Biochemist: The target is a NUDIX hydrolase from Nitrobacteraceae: MARDIIMAAGGIVVQRGETPLFAVVCLRKRGDWVLPKGKLDNGETPRDAAEREVLEETGHAASVHDYLGALAYPLGERTKVVHFWHMEAAPAPSRKLMKDISEVAWLPFDAALARLTRSHEHAFLAQVGPMALAAARAAPVVDGEPVRPIAVGPVSVRRDTGFFAKIRNWLNG

The starting minibinder is: MSKETKEEIIEEIEEVLSELVAKSAGVVIFLANPDNPDNFIEGIVPGDEDDPNSESFDELVKKLQEIIKKLQ

The predicted pose of the binder on its target:
């Protein structure tokens, strides 16, 4: 039974520097702090949607780098899938924020994690953020890529009574 | 005949993630790592029982790993 999928895309958006800064945005409606993302427009690829949504929600143009993965979760009778790319933001904004966004914060990694309202986004950023942080901290390497520590974790199903129980209760609540 | 586009591969990922969500009581976090094709799936609370006529959770994870290799 194929589920109706709500397709969305966004970015793990970083400003380069000695201390790289991650973008988190505050939704005006409820004051939730979230990762920048939104639904695809007609005919749009997920990658193009990520670029557009990040510009709209942070006010900064950003270059799109590696695909980082996706969050998938039930939303009513549908499945929401949000694809995320690593993105590097221009240092200055080039447009005003959308009316739905009350604020953009540019925060060091741990502060960005602490700011996120939604547990599933916190978990995603905790997992993918170190890669984006390492890429944004190093001086650009023109030649081959630096050797990254390989994440040696197996693909696994985890039963986590703490963090993921909170996610489950939040989704069901 | 032609190679899948990146967009087609992303659609395959979406289909597998949707199926994983249908088998789960919770959030599915899928991580792609271009430097390491063995990606992590976290934050999943499996449902109580599997349909014997559908792919198992482990089979879906394996399928997802194979699809991800196409993005390399």
């Amino acid at each position: 039974m194929a589920r109706d999928i709500i397709m969305a895309a966004g970015g793990i958006v970083v400003q380069r520097g000695e201390t790289p800064l991650f973008a988190v945005v505050c939704l005006r409606k409820r004051g939730d702090w979230v990762l920048p993302k939104g639904k695809l427009d007609n005919g749009e690829t997920p990658r193009d949607a990520a670029e557009r949504e990040v510009l709209e929600e942070t006010g900064h143009a950003a270059s799109v780098h590696d695909y980082l993965g996706a969050l998938a979760y039930p939303l009513g009778e549908r499945t929401k899938v949000v694809h995320f790319w690593h993105m590097e933001a221009a240092p200055a904004p080039s447009r005003k924020l959308m009316k739905d966004i009350s604020e953009v914060a540019w925060l060091p990694f741990d502060a960005a994690l602490a700011r996120l309202t939604r547990s599933h986004e916190h978990a995603f950023l905790a997992q993918v953020g170190p890669m984006a942080l390492a890429a944004a901290r190093a001086a650009p390497v023109v030649d081959g890529e630096p050797v990254r520590p390989i994440a040696v974790g197996p693909v696994s199903v985890r039963r986590d009574t703490g963090f993921f129980a909170k996610i489950r209760n939040w989704l069901n609540g | 005949m032609s190679k899948e586009t990146k967009e087609e591969i992303i659609e395959e990922i979406e289909e597998v993630l949707s199926e994983l969500v249908a088998k789960s009581a919770g959030v599915v976090i899928f991580l792609a790592n271009p430097d390491n094709p063995d990606n992590f799936i976290e934050g999943i609370v499996p449902g109580d029982e599997d349909d014997p006529n559908s792919e198992s959770f482990d089979e879906l994870v394996k399928k997802l790993q194979e699809i991800i290799k196409k993005l390399q």

Structural biologist: Every structure and binding effect here is computed, not measured.

Biochemist: How does the binder variant N36→W/F40→G compare with the start?

Structural biologist: It is predicted to bind about as well, so the parent sequence stays. In a shifted pose, the loop's new W36 reaches target V128, while binder position 40 makes no lasting contact either way. Extra contact need not bring a gain.

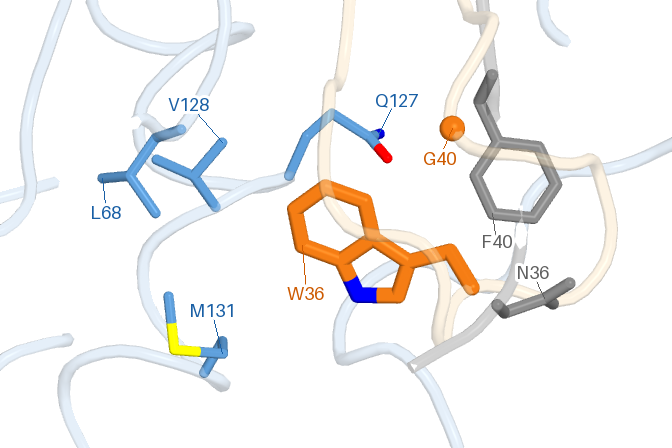
N36→W/F40→G near target Q127 and V128, with old side chains gray, new ones orange and target residues blue. In every panel, a dashed line is a polar contact in that particular model; the text goes by what most predictions agree on, which may be fewer bonds.

Biochemist: Would I29→F/A32→W impair recognition?

Structural biologist: Yes, predicted recognition suffers. In the binder's first strand, I29 rests against target L71, A123 and F124, and A32 pairs its backbone with target L68. The aromatics may be too bulky, but the variant cannot be placed reliably.

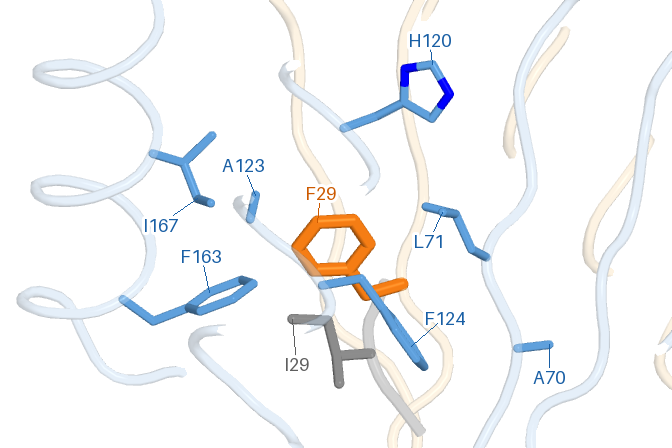
I29→F beside target L71, A123 and F124.

Biochemist: Which way does V27→L/A32→T shift affinity?

Structural biologist: Downward, in the prediction. These strand positions originally meet target H120 and Y67, respectively. Both side chains grow, but without a trustworthy pose, crowding is only a guess.

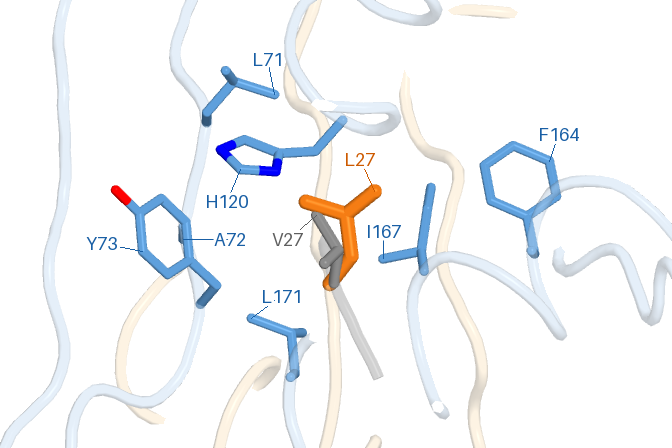
V27→L, overlaid on the earlier pose near target Y73 and H120.

Biochemist: What is the outcome of E14→S/L31→R?

Structural biologist: Greatly improved predicted binding, making this the parent sequence. In the first helix, serine keeps glutamate's hydrogen bond to target H83 while shedding its packing against M7, V81 and H83. On the strand, leucine lay against target F124 and Q127; arginine lies along Q127 and V128 and hydrogen-bonds to Q127. The pose shifts, bringing binder I10 and I13 against target Y67. A smaller, uncharged residue 14 may let the helix settle, though neither swap is isolated.

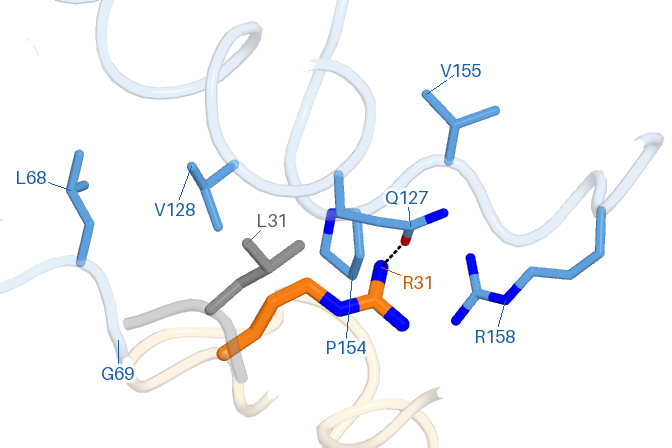
L31→R beside target Q127 and V128.

Biochemist: Is V21→N/A32→P a poorer binder than that new parent sequence?

Structural biologist: Yes, far poorer by prediction. At helix position 21, asparagine keeps target Y73 and T79 but loses A72 and P74. At binder position 32, the backbone bond to target L68 disappears. Proline has no amide hydrogen, so it plausibly disrupts strand pairing.

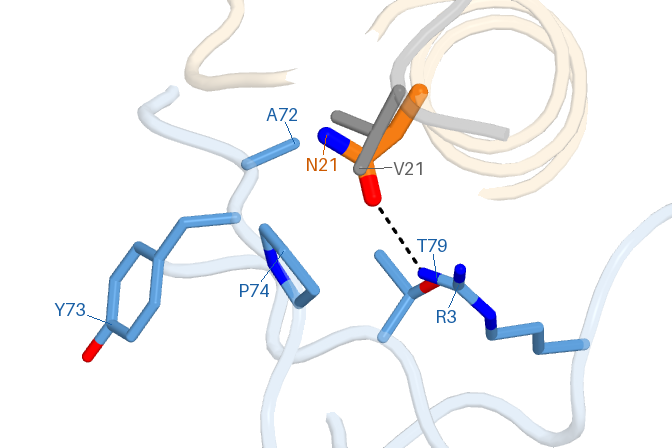
V21→N among target A72, Y73, P74 and T79.

Biochemist: How does I13→G/F57→W compare with the parent sequence?

Structural biologist: It is expected to bind far more weakly, and no dependable pose emerges. Binder I13 leaned on target Y67 and H83, and F57, in the second helix, on target W170. Glycine removes a side chain and may loosen the first helix, though tryptophan could also contribute.

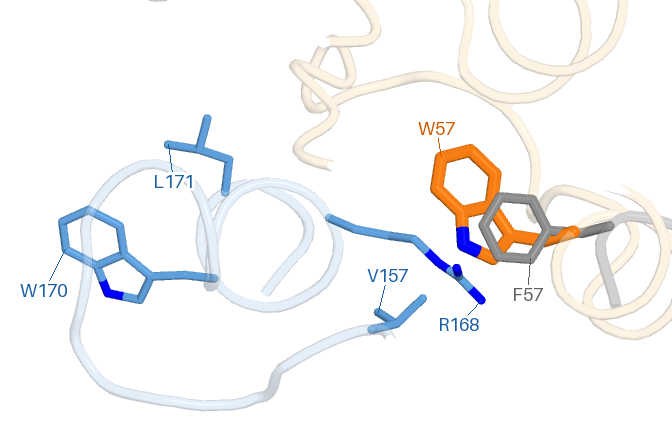
F57→W near target W170 and L171.

Biochemist: Would L17→A/A22→G impair recognition?

Structural biologist: Yes, severely, according to the prediction. L17 sat against target A72, which alanine only grazes, and glycine loses A22's contact with target R3. Trimming both probably costs the first helix packing and stability.

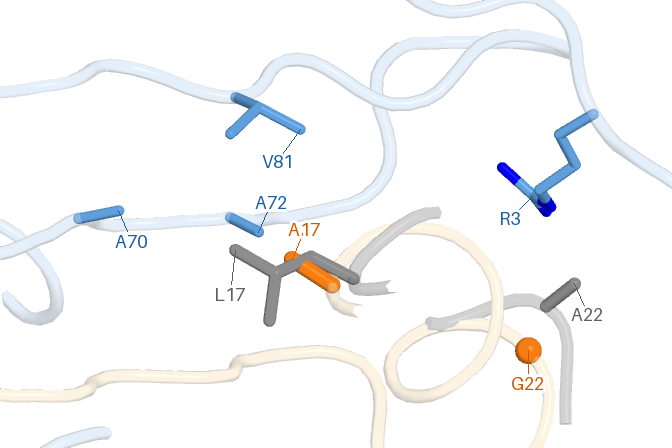
L17→A/A22→G near target R3, A72 and V81.

Biochemist: Which way does I29→M/N33→L move affinity?

Structural biologist: Computed affinity drops. Strand residue 29 trades target A123 for L71, while loop residue 33 stays against target M131. The pose shifts and binder S18 loses its hydrogen bond to target T79, so the cost may arise away from the swaps.

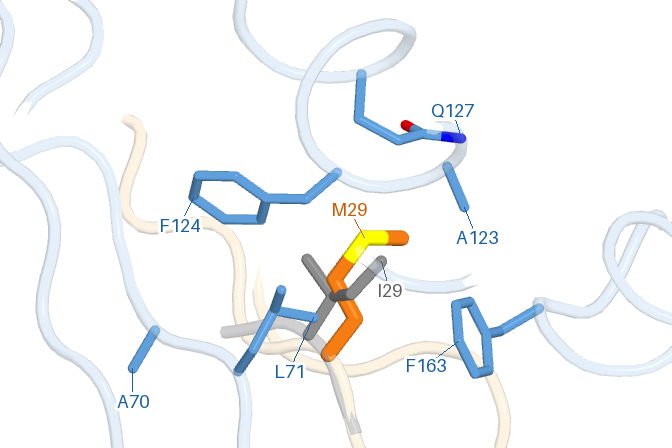
I29→M among target L71, A123, F124 and Q127.

Biochemist: How would you characterise N39→Q/E42→D?

Structural biologist: Impaired binding is predicted. Loop residue 39 loses its faint touch on target P154 through S156, and second-strand residue 42 leaves target F164. Binder R31 also loses its hydrogen bond to target Q127. Even conservative swaps can move the pose.

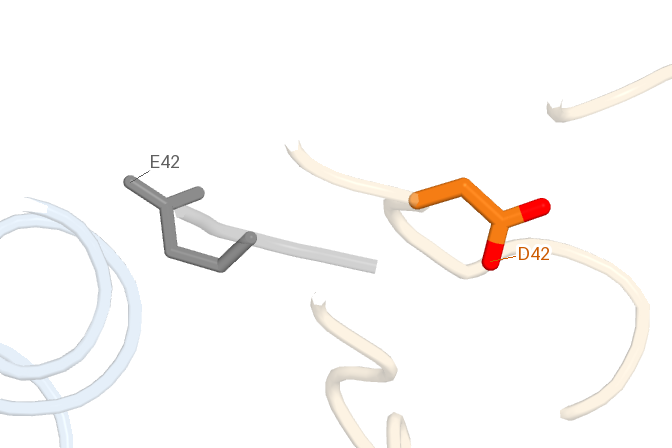
E42→D, with the old binder overlaid on the new pose and no target residue close enough to draw.

Biochemist: Is A22→L/R31→M a poorer binder than the parent sequence?

Structural biologist: Yes, it is modelled as poorer. Helix residue 22 still meets target R3. Methionine stays against target Q127 but loses arginine's hydrogen bond and its contact with V128, which may explain the decline.

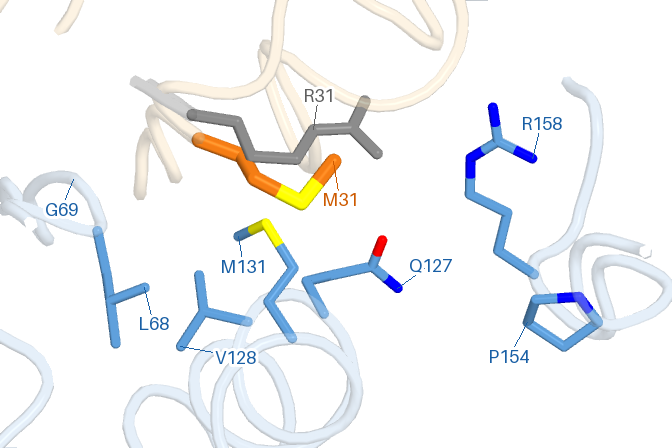
R31→M beside target Q127 and V128.

Biochemist: How does F30→Y/D35→A compare?

Structural biologist: It is predicted to bind more weakly. Tyrosine keeps the strand's contacts with target G69 and A70 and adds Y67, while the loop loses only D35's glancing touch on target V152. The pose shifts, but these contacts don't explain the result.

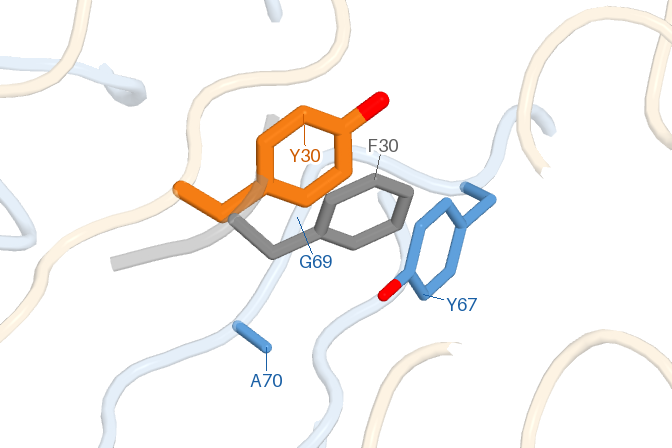
F30→Y near target Y67, G69 and A70.

Biochemist: Would S14→K/N39→F impair recognition?

Structural biologist: Yes, the predicted loss is large. Binder S14 hydrogen-bonded to target H83, while N39 merely brushed target P154 through S156. A long, positive side chain may suit the H83 site badly, but the variant's placement is too uncertain to tell.

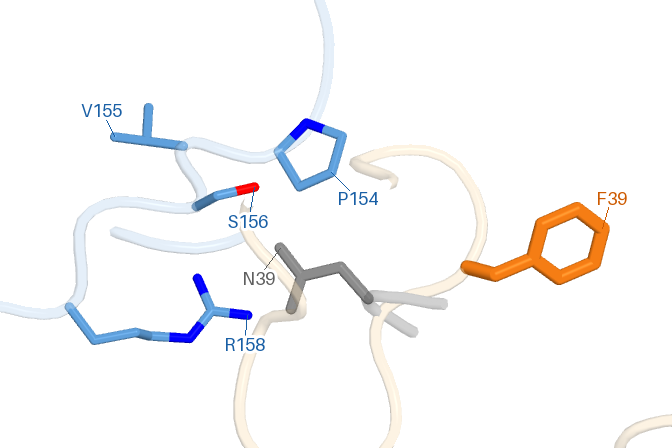
N39→F, overlaid on the earlier pose near target P154, V155 and S156.

Biochemist: In which direction does E42→W/G47→I shift affinity?

Structural biologist: Expected affinity falls. The loop's new I47 reaches target P74, but residue 42 leaves target F164. As the binder shifts, its I13 and A32 come off target Y67, and the losses may outweigh the gains.

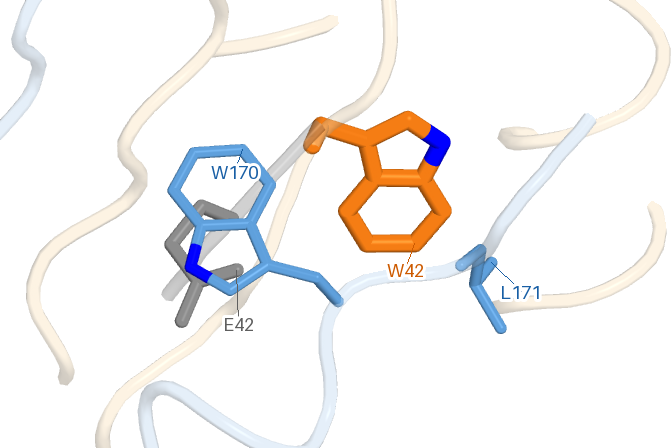
E42→W near target W170 and L171, with the old binder overlaid on the new pose.

Biochemist: What is the outcome of E42→V/D51→L?

Structural biologist: Improved predicted binding, so both swaps enter the parent sequence. Glutamate lay against target F164, whereas valine only skims F163 and I167; loop residue 51 has no steady contact either way. The binder shifts, bringing its A32 to target M131 and F40 to target Y67, while other contacts lapse. Removing charge near a hydrophobic patch may help, as may valine's preference for strands, but the cause is unclear.

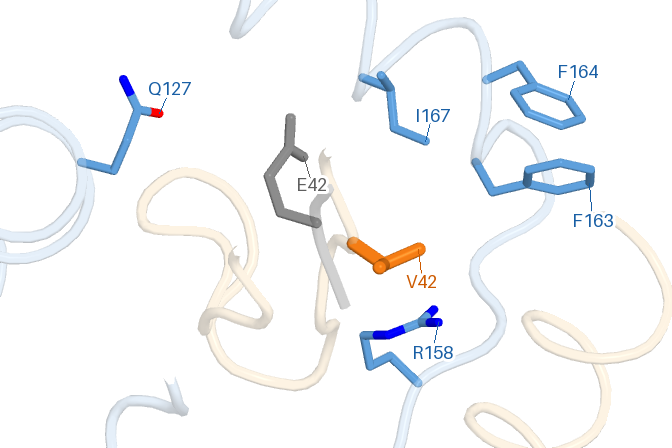
E42→V near target F163, F164 and I167.

Biochemist: Is S18→K/Q72→E a poorer binder than this parent sequence?

Structural biologist: No, it is predicted to be roughly equivalent, and is not kept. Lysine holds the helix's packing against target I5 and T79 without serine's hydrogen bond to T79, suggesting that bond is dispensable. The binder's last residue has no stable contact before or after.

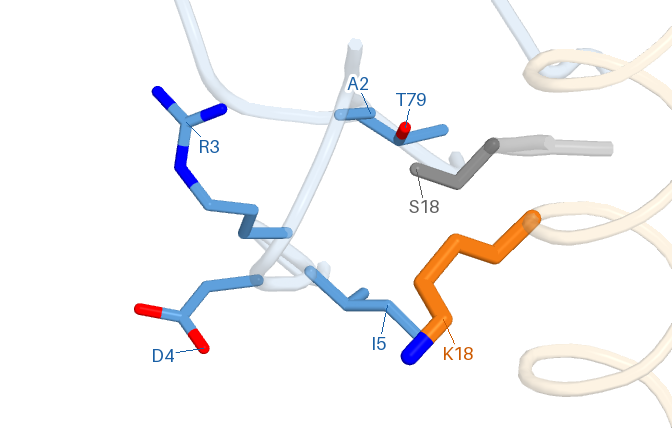
S18→K beside target I5 and T79.

Biochemist: How does R31→F/I68→V compare with the parent sequence?

Structural biologist: It is predicted to bind more tightly, and both swaps are kept. Phenylalanine gives up the hydrogen bond to target Q127 but still covers Q127 and V128 and adds F163. In the shifted pose, second-helix V68 meets target V155, where isoleucine had no steady partner. Hydrophobic packing may more than repay the lost bond, though either swap could be responsible.

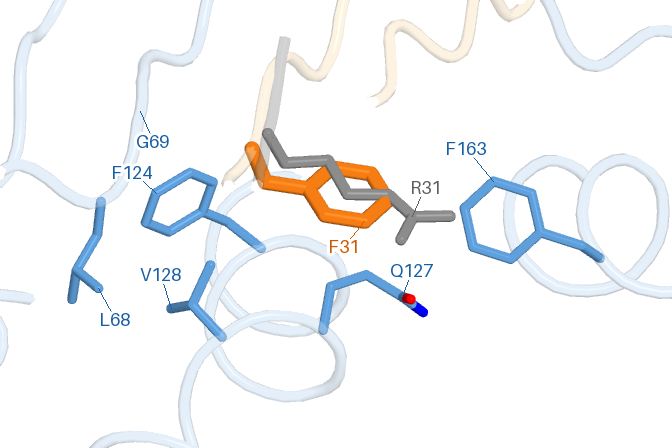
R31→F near target Q127, V128 and F163, with the old binder overlaid on the new pose.

Biochemist: Which design is best overall?

Structural biologist: The one carrying E14→S/L31→F/E42→V/D51→L/I68→V, predicted to bind far better than the start, with a confidently modelled interface: MSKETKEEIIEEISEVLSELVAKSAGVVIFFANPDNPDNFIVGIVPGDEDLPNSESFDELVKKLQEIVKKLQ

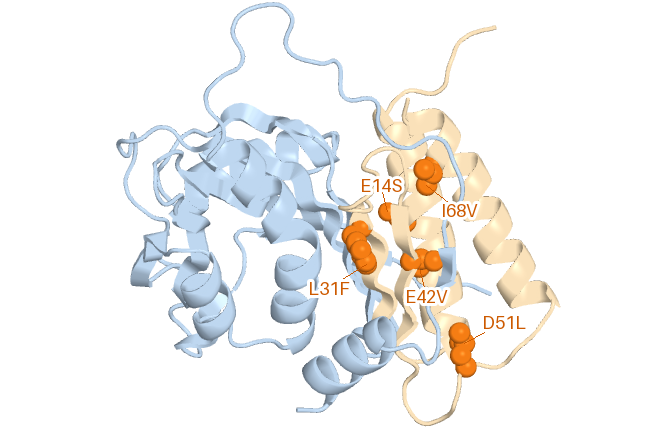
The final complex, with the target pale blue, the binder pale orange and side chains that differ from the start as orange spheres.

Biochemist: What does this target want from a binder?

Structural biologist: The predictions favor a strand pairing binder residues 28, 30 and 32 with the backbone of target A72, A70 and L68. Along it, they favor isoleucine at 29 against target L71 and F124, phenylalanine at 30 and 31, and a small alanine at 32.

On the first helix, they favor hydrophobic I10 and I13 by target H83, a small hydrogen-bonding serine at 14, and V21 against target A72 through P74. In the final pose, binder V42 also pairs with the backbone of target S156 and R158, while hydrophobic V61, L64 and V68 cover target V155 and V157.

They disfavor proline or larger side chains at binder position 32, lysine at 14, asparagine at 21, and stripping the first helix down to glycine or alanine. Since the swaps all come in pairs, each single-position preference remains an inference.